# Tuning a helical minibinder against RecX

The target is RecX from Bacteroidales, or possibly one domain of it, a protein from a family known to regulate the recombinase RecA. The binding site is a mostly helical surface with adjoining loops, which the 83-residue binder faces with two helices.

Target sequence: MEKINKREVSEADALRRLSALCARGEHSEGEVRQKMRQWGLDSEAQERIVKKLTDNQFVDNERYCRMFIADKLRFNQWGRRKIEQALQQKGIPRQTYQPMLSAIDTSTFADILRPLLEAKRKTIRAASPYEMKMKLARFAMSRGFETREINICIDDIDIDDDF

Starting binder: GNSEEEIIEFIEEIIEEVNKVTQRFRAQLQELREMMEELRRRGRRGGREEYIDLLFILKFPIARFRESLSELEDRIDEFLDQQ

Here is the predicted structure of the unmutated complex.
Amino acid sequence: MEKINKREVSEADALRRLSALCARGEHSEGEVRQKMRQWGLDSEAQERIVKKLTDNQFVDNERYCRMFIADKLRFNQWGRRKIEQALQQKGIPRQTYQPMLSAIDTSTFADILRPLLEAKRKTIRAASPYEMKMKLARFAMSRGFETREINICIDDIDIDDDF
Amino acid sequence: GNSEEEIIEFIEEIIEEVNKVTQRFRAQLQELREMMEELRRRGRRGGREEYIDLLFILKFPIARFRESLSELEDRIDEFLDQQ
């Protein structure tokens, strides 16, 4: 009878634990692979487990993407680039996330950004309309928004009226 | 409306999809049963949490199966609305 040391988890135990983990909440393939590395599973066992988790729908890159994008738009007010970078870091293939992000209209991002810029405008000190526009654009870019929606929002805000 | 031939083709498509979803669900139940049998063979104290985990593992594919069937039912409703 073999003893499993605390650092190494058997393939059967890992599959059961990861299945339970994924049943309780959405997890990316990258998160699952990180757990298996921490448990000391070899690469062949990791690939077998990922295949079983995916075949059994416990892990689904498209489902994870849809949830993640919706959460970040609704609760974090991120622009497209920031969402894209985060999905890449979680190990989601570009072929999965890029079509979903591309399908979101620029107007959707503009609607999210506009109130953020209205609020930020009140705290920025600028000597000219040009300086204010540059600072707002820099702020928006830092949250992942792109030039198209930034320009729409800056035009809507009518910054020149402050000067 | 759709022709008789197009309706027959749609019915066959739906039947095939139901069969695929059902087969996947049955495979998941078989794997869960195997996990439970392995835990029972160990017969150890402290296994209660492992059996609770199996309930979560069972609940998940049940929910996915229900959602898959609901989506197929919606497709039938949409097809009927076009008639």

Nothing here is measured in the laboratory: both the structures and the effects on binding are computed. Each design is compared with the parent sequence, meaning the best one so far. Substitutions always belong to the binder, and target residues are labelled as such.

## L39I + E50D

According to the prediction, the L39I + E50D variant binds worse than the parent sequence. In the parent, L39 on helix 1 rests against target R16, while E50 on helix 2 forms a salt bridge with it. The variant cannot be placed reliably, so its contacts are unknown. Branching near the backbone and a shorter acid might each compromise the reach to that arginine. The parent stays.

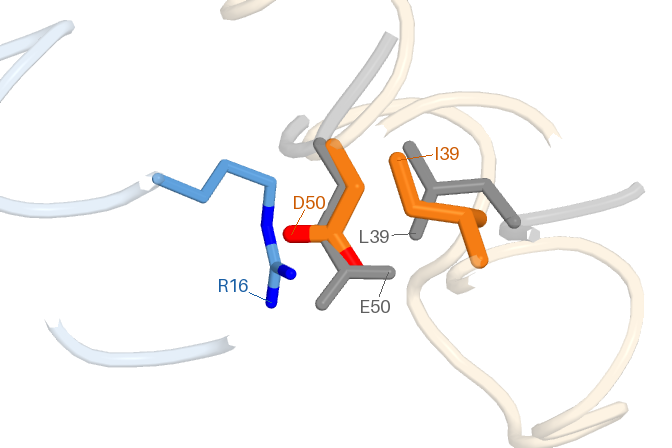
L39I + E50D near target R16, with old side chains in gray, new ones in orange and target residues in blue. Each close-up shows one of several predicted models, with close polar atoms joined by dashes; the text goes by what most predictions agree on, which may be fewer bonds.

## A27G

Predicted binding by the A27G variant resembles that of the parent sequence. Neither residue at this helix 1 position touches the target consistently, so losing the methyl group probably costs the interface little. Alanine remains.

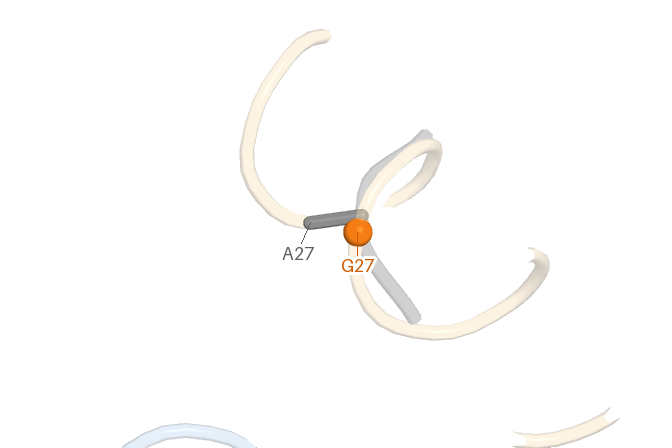
A27G, with no target residue near enough to draw.

## E31L + R42E

Relative to the parent sequence, E31L + R42E is predicted to favor complex formation. On helix 1, E31 hydrogen-bonds to target N56, whereas leucine packs against it. R42 pairs with target D13 but lies near the like-charged target R16; glutamate gives up that salt bridge and puts an acid beside D13. Elsewhere, binder Q28 gains a hydrogen bond to target Q57, and binder E38 meets target A12.

Leucine's nonpolar packing is a plausible source of the gain, though the substitutions are not tested separately. Both are carried forward.

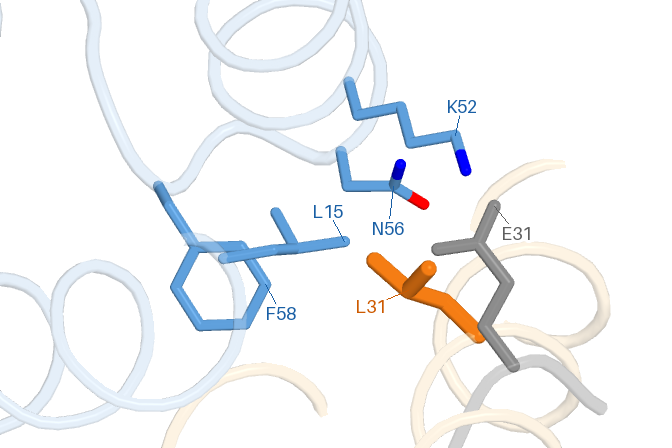
E31L among target L15, K52, N56 and F58.

## P61V

When P61V is applied, binding is expected to strengthen greatly. P61, within helix 2, has no lasting contact with the target, but valine reaches target F58. Proline lacks the backbone NH needed for helical hydrogen bonding, so its replacement may steady the helix as well as add hydrophobic contact. The gain comes despite the loss of the salt bridge between binder E50 and target R16. V61 joins the parent sequence.

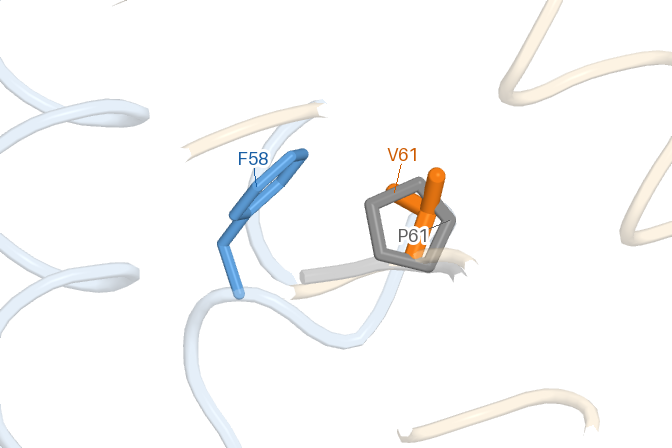
P61V beside target F58.

## R44A + R64N

With R44A + R64N, the binder's predicted hold on the target is looser. In the parent, loop residue R44 forms a salt bridge with target D13, close to target R16, and alanine makes no stable contact. On helix 2, R64 lies against target Q57 and R63 despite sharing the latter's charge, while the shorter asparagine only grazes target N56 and Q57. Binder V61 also leaves target F58. These losses apparently outweigh any relief from charge repulsion, and neither substitution is kept.

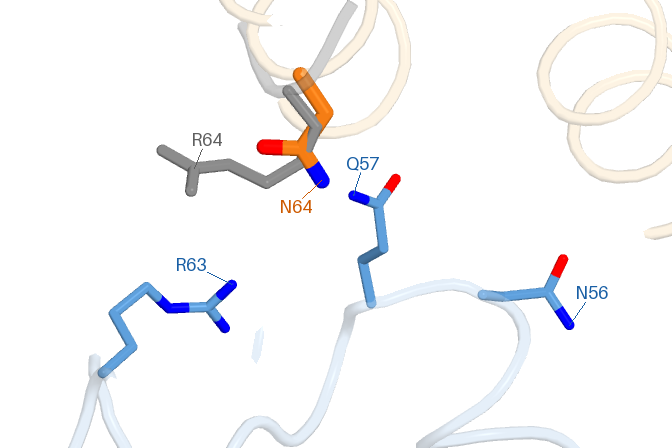
R64N near target N56, Q57 and R63.

## M35Q

The M35Q variant is predicted to bind less well than the parent sequence. M35 on helix 1 packs against target L15 and R16, and the more polar glutamine keeps only R16. Binder L31, V61 and R64 also lose their packing with target N56, F58 and R63, respectively. In this arrangement, glutamine seems to surrender nonpolar contact without earning a hydrogen bond. The parent keeps methionine.

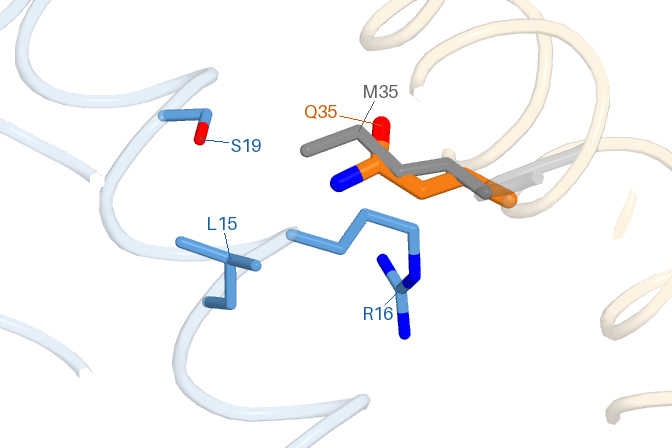
M35Q near target L15, R16 and S19.

## M35Q + R45K + F60D

Computed binding by the M35Q + R45K + F60D variant surpasses that of the parent sequence, and the binder shifts on the target. F60 on helix 2 covers target A23, Q57 and F58, whereas the smaller aspartate touches only A23. Q35 retains methionine's contact with target L15 and now hydrogen-bonds to target S19 and the backbone of target R16. Loop position 45 stays clear of the target as either arginine or lysine.

Binder R24 gains contact with target R63, despite their like charges, and binder A27 meets target N56. Binder Q28 loses its contacts with N56 and its earlier hydrogen bond to target Q57.

Removing the bulky ring may let the helices settle where glutamine can satisfy its polar group, although no design isolates F60D. A substitution that is unfavorable alone can thus belong to a favorable combination. All three enter the parent sequence.

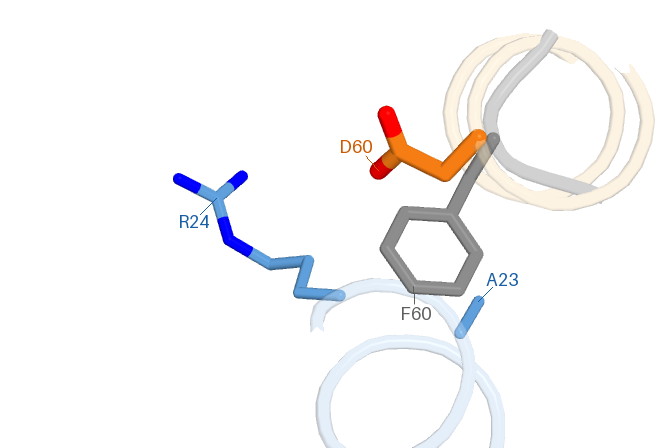
F60D near target A23 and R24, with the old binder superimposed on the new pose.

## Q23K

Relative to the parent sequence, Q23K seems to leave predicted complex formation unaffected. Both side chains at this helix 1 position merely brush target Q57, and the added charge finds no partner. Glutamine stays.

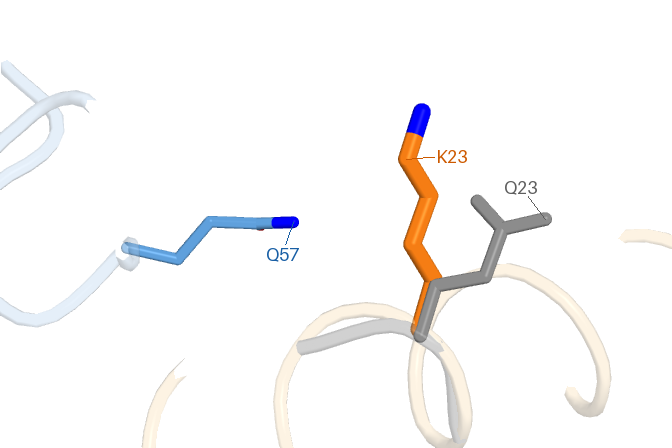
Q23K beside target Q57.

## L31T

When L31T is applied, modelled binding weakens sharply. In the current pose, L31 nestles among target L15, K52, N56 and F58. Threonine keeps the last two and hydrogen-bonds to N56, but no longer reaches L15 or K52. Binder Q28 and L32 lose their packing against target Q57 and F58, respectively, and binder Q35 loses its bond to the target R16 backbone. One new hydrogen bond appears to be poor compensation for a larger nonpolar side chain. Leucine is retained.

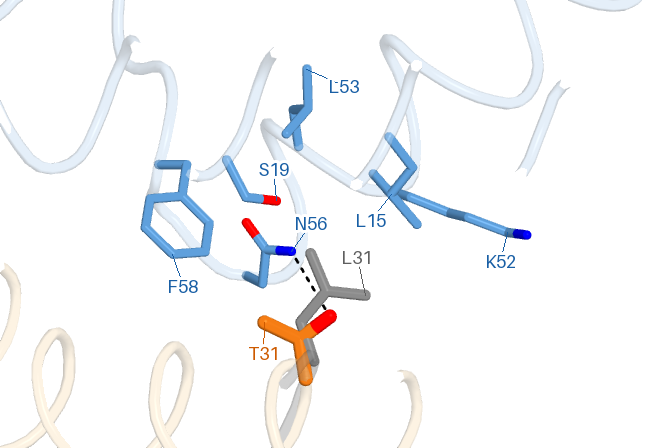
L31T surrounded by target L15, S19, K52, L53, N56 and F58.

## L31V + D60S + V61M

The combination L31V + D60S + V61M gives a looser predicted hold. S60 and M61 preserve their predecessors' contacts with target A23 and F58, respectively. V31, like threonine, touches target N56 and F58 but misses L15 and K52.

Binder Q28 and L32 again lose packing, and binder Q35 trades target L15 for R16. A new salt bridge from binder E34 to target K52 and contact between binder R64 and target G25 do not make up the difference. The resemblance to L31T suggests that position 31 needs reach as well as hydrophobicity, though the other substitutions may contribute. The parent stands.

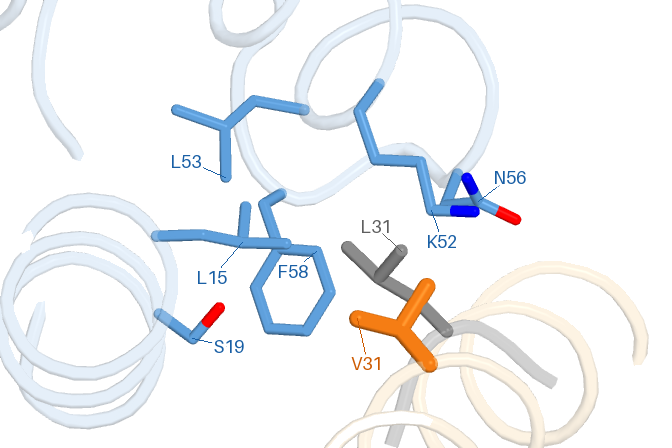
L31V surrounded by target L15, S19, K52, L53, N56 and F58.

## E49Q + F65Y

According to the prediction, the E49Q + F65Y variant binds much like the parent sequence. Neither helix 2 position engages the target before or after, which probably explains why removing a charge and adding a hydroxyl matter little. Neither is adopted.

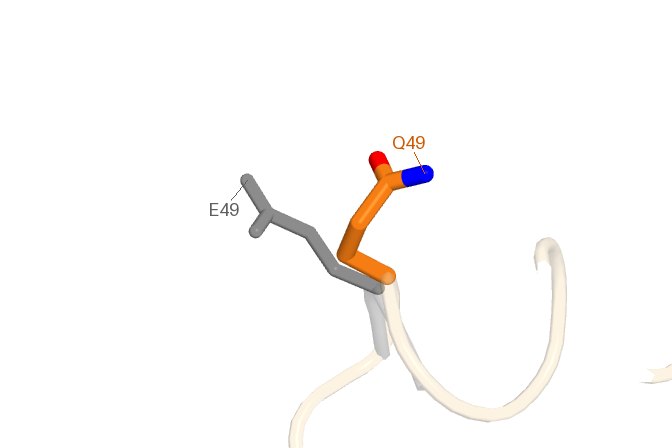
E49Q, with no target residue within drawing range.

## R64N

Modelled binding by the R64N variant matches that of the parent sequence. R64 now hydrogen-bonds to the backbone of target R24, and asparagine bonds to the backbone of neighboring A23 instead, apparently an even trade. Because the pose has shifted, this does not settle its role in R44A + R64N. Arginine remains.

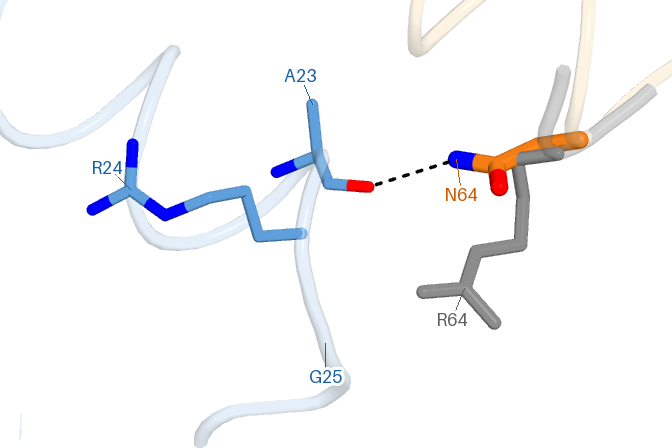
R64N near target A23, R24 and G25.

## A27G in the shifted pose

Compared with the parent sequence, A27G is predicted to leave complex formation about the same. A27 now rests on target N56, which glycine scarcely touches. A new backbone-to-backbone hydrogen bond between binder Q28 and N56 may offset that loss. Alanine is kept.

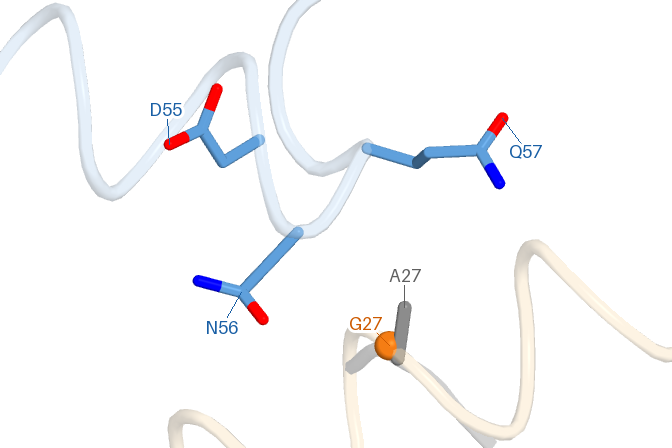
A27G beside target D55, N56 and Q57.

## E71D

With E71D, binding is expected to persist essentially unchanged. Neither acid at this helix 2 position holds a contact with the target. Binder R64 picks up target G25, without evident benefit, and the parent sequence is unaltered.

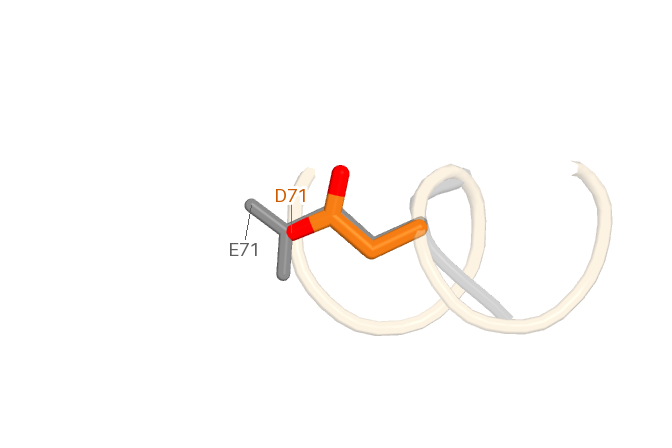
E71D, with no target residue close enough to show.

## K20E + R24N

Under K20E + R24N, the computed hold on the target loosens. On helix 1, position 20 makes no persistent target contact with either charge. Binder R24 lies along target Q57 and R63, while asparagine reaches only Q57. Arginine's packing may be worth more than its repulsion costs, although an effect of the charge reversal at 20 cannot be excluded. Both substitutions are dropped.

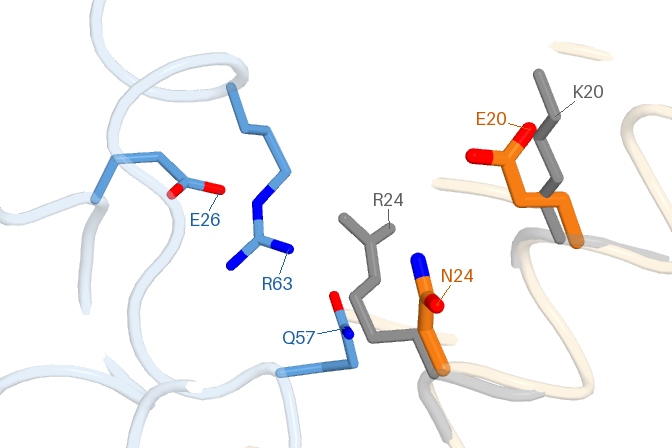
K20E + R24N, with target E26, Q57 and R63.

## The resulting binder

The best design carries E31L + M35Q + R42E + R45K + F60D + P61V. It is predicted to bind far better than the starting binder, with a confidently modelled interface.

Final sequence: GNSEEEIIEFIEEIIEEVNKVTQRFRAQLQLLREQMEELRREGRKGGREEYIDLLFILKDVIARFRESLSELEDRIDEFLDQQ

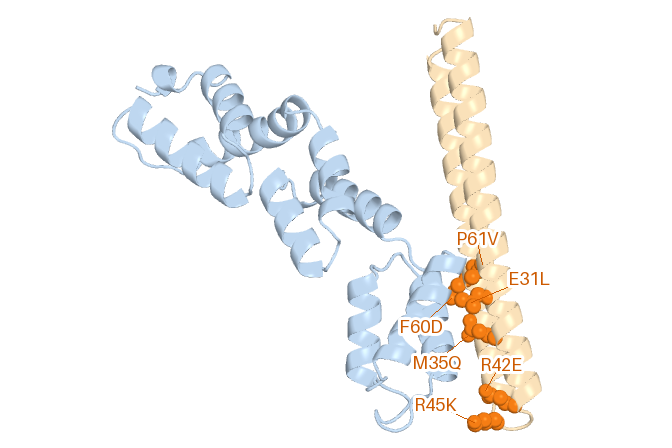
The final complex, with the target in pale blue, the binder in pale orange and side chains that differ from the start as orange spheres.

## What this target wants from a binder

The predictions favor nonpolar packing around target F58. Binder position 31 does best with leucine, long enough to reach target L15 and K52 as well, supported by L32 and by valine rather than proline at 61. Binder Q28 adds packing and a hydrogen bond to the target Q57 backbone.

Along the target helix bearing R16, binder I57 covers R16, S19 and A20, while E50 and L54 pack against R16 and D53 forms a salt bridge with it. Hydrogen-bonding glutamine at 35 is favored only in the shifted pose that accompanies R45K + F60D. At the edges, the predictions tentatively support a long side chain at binder position 24, and accept either arginine or asparagine as a backbone partner at 64.

They argue against short, branched residues at 31, M35Q on its own, and the paired L39I + E50D substitutions beside target R16. The substitutions tried at peripheral binder positions 23, 27, 49, 65 and 71 offer no predicted gain.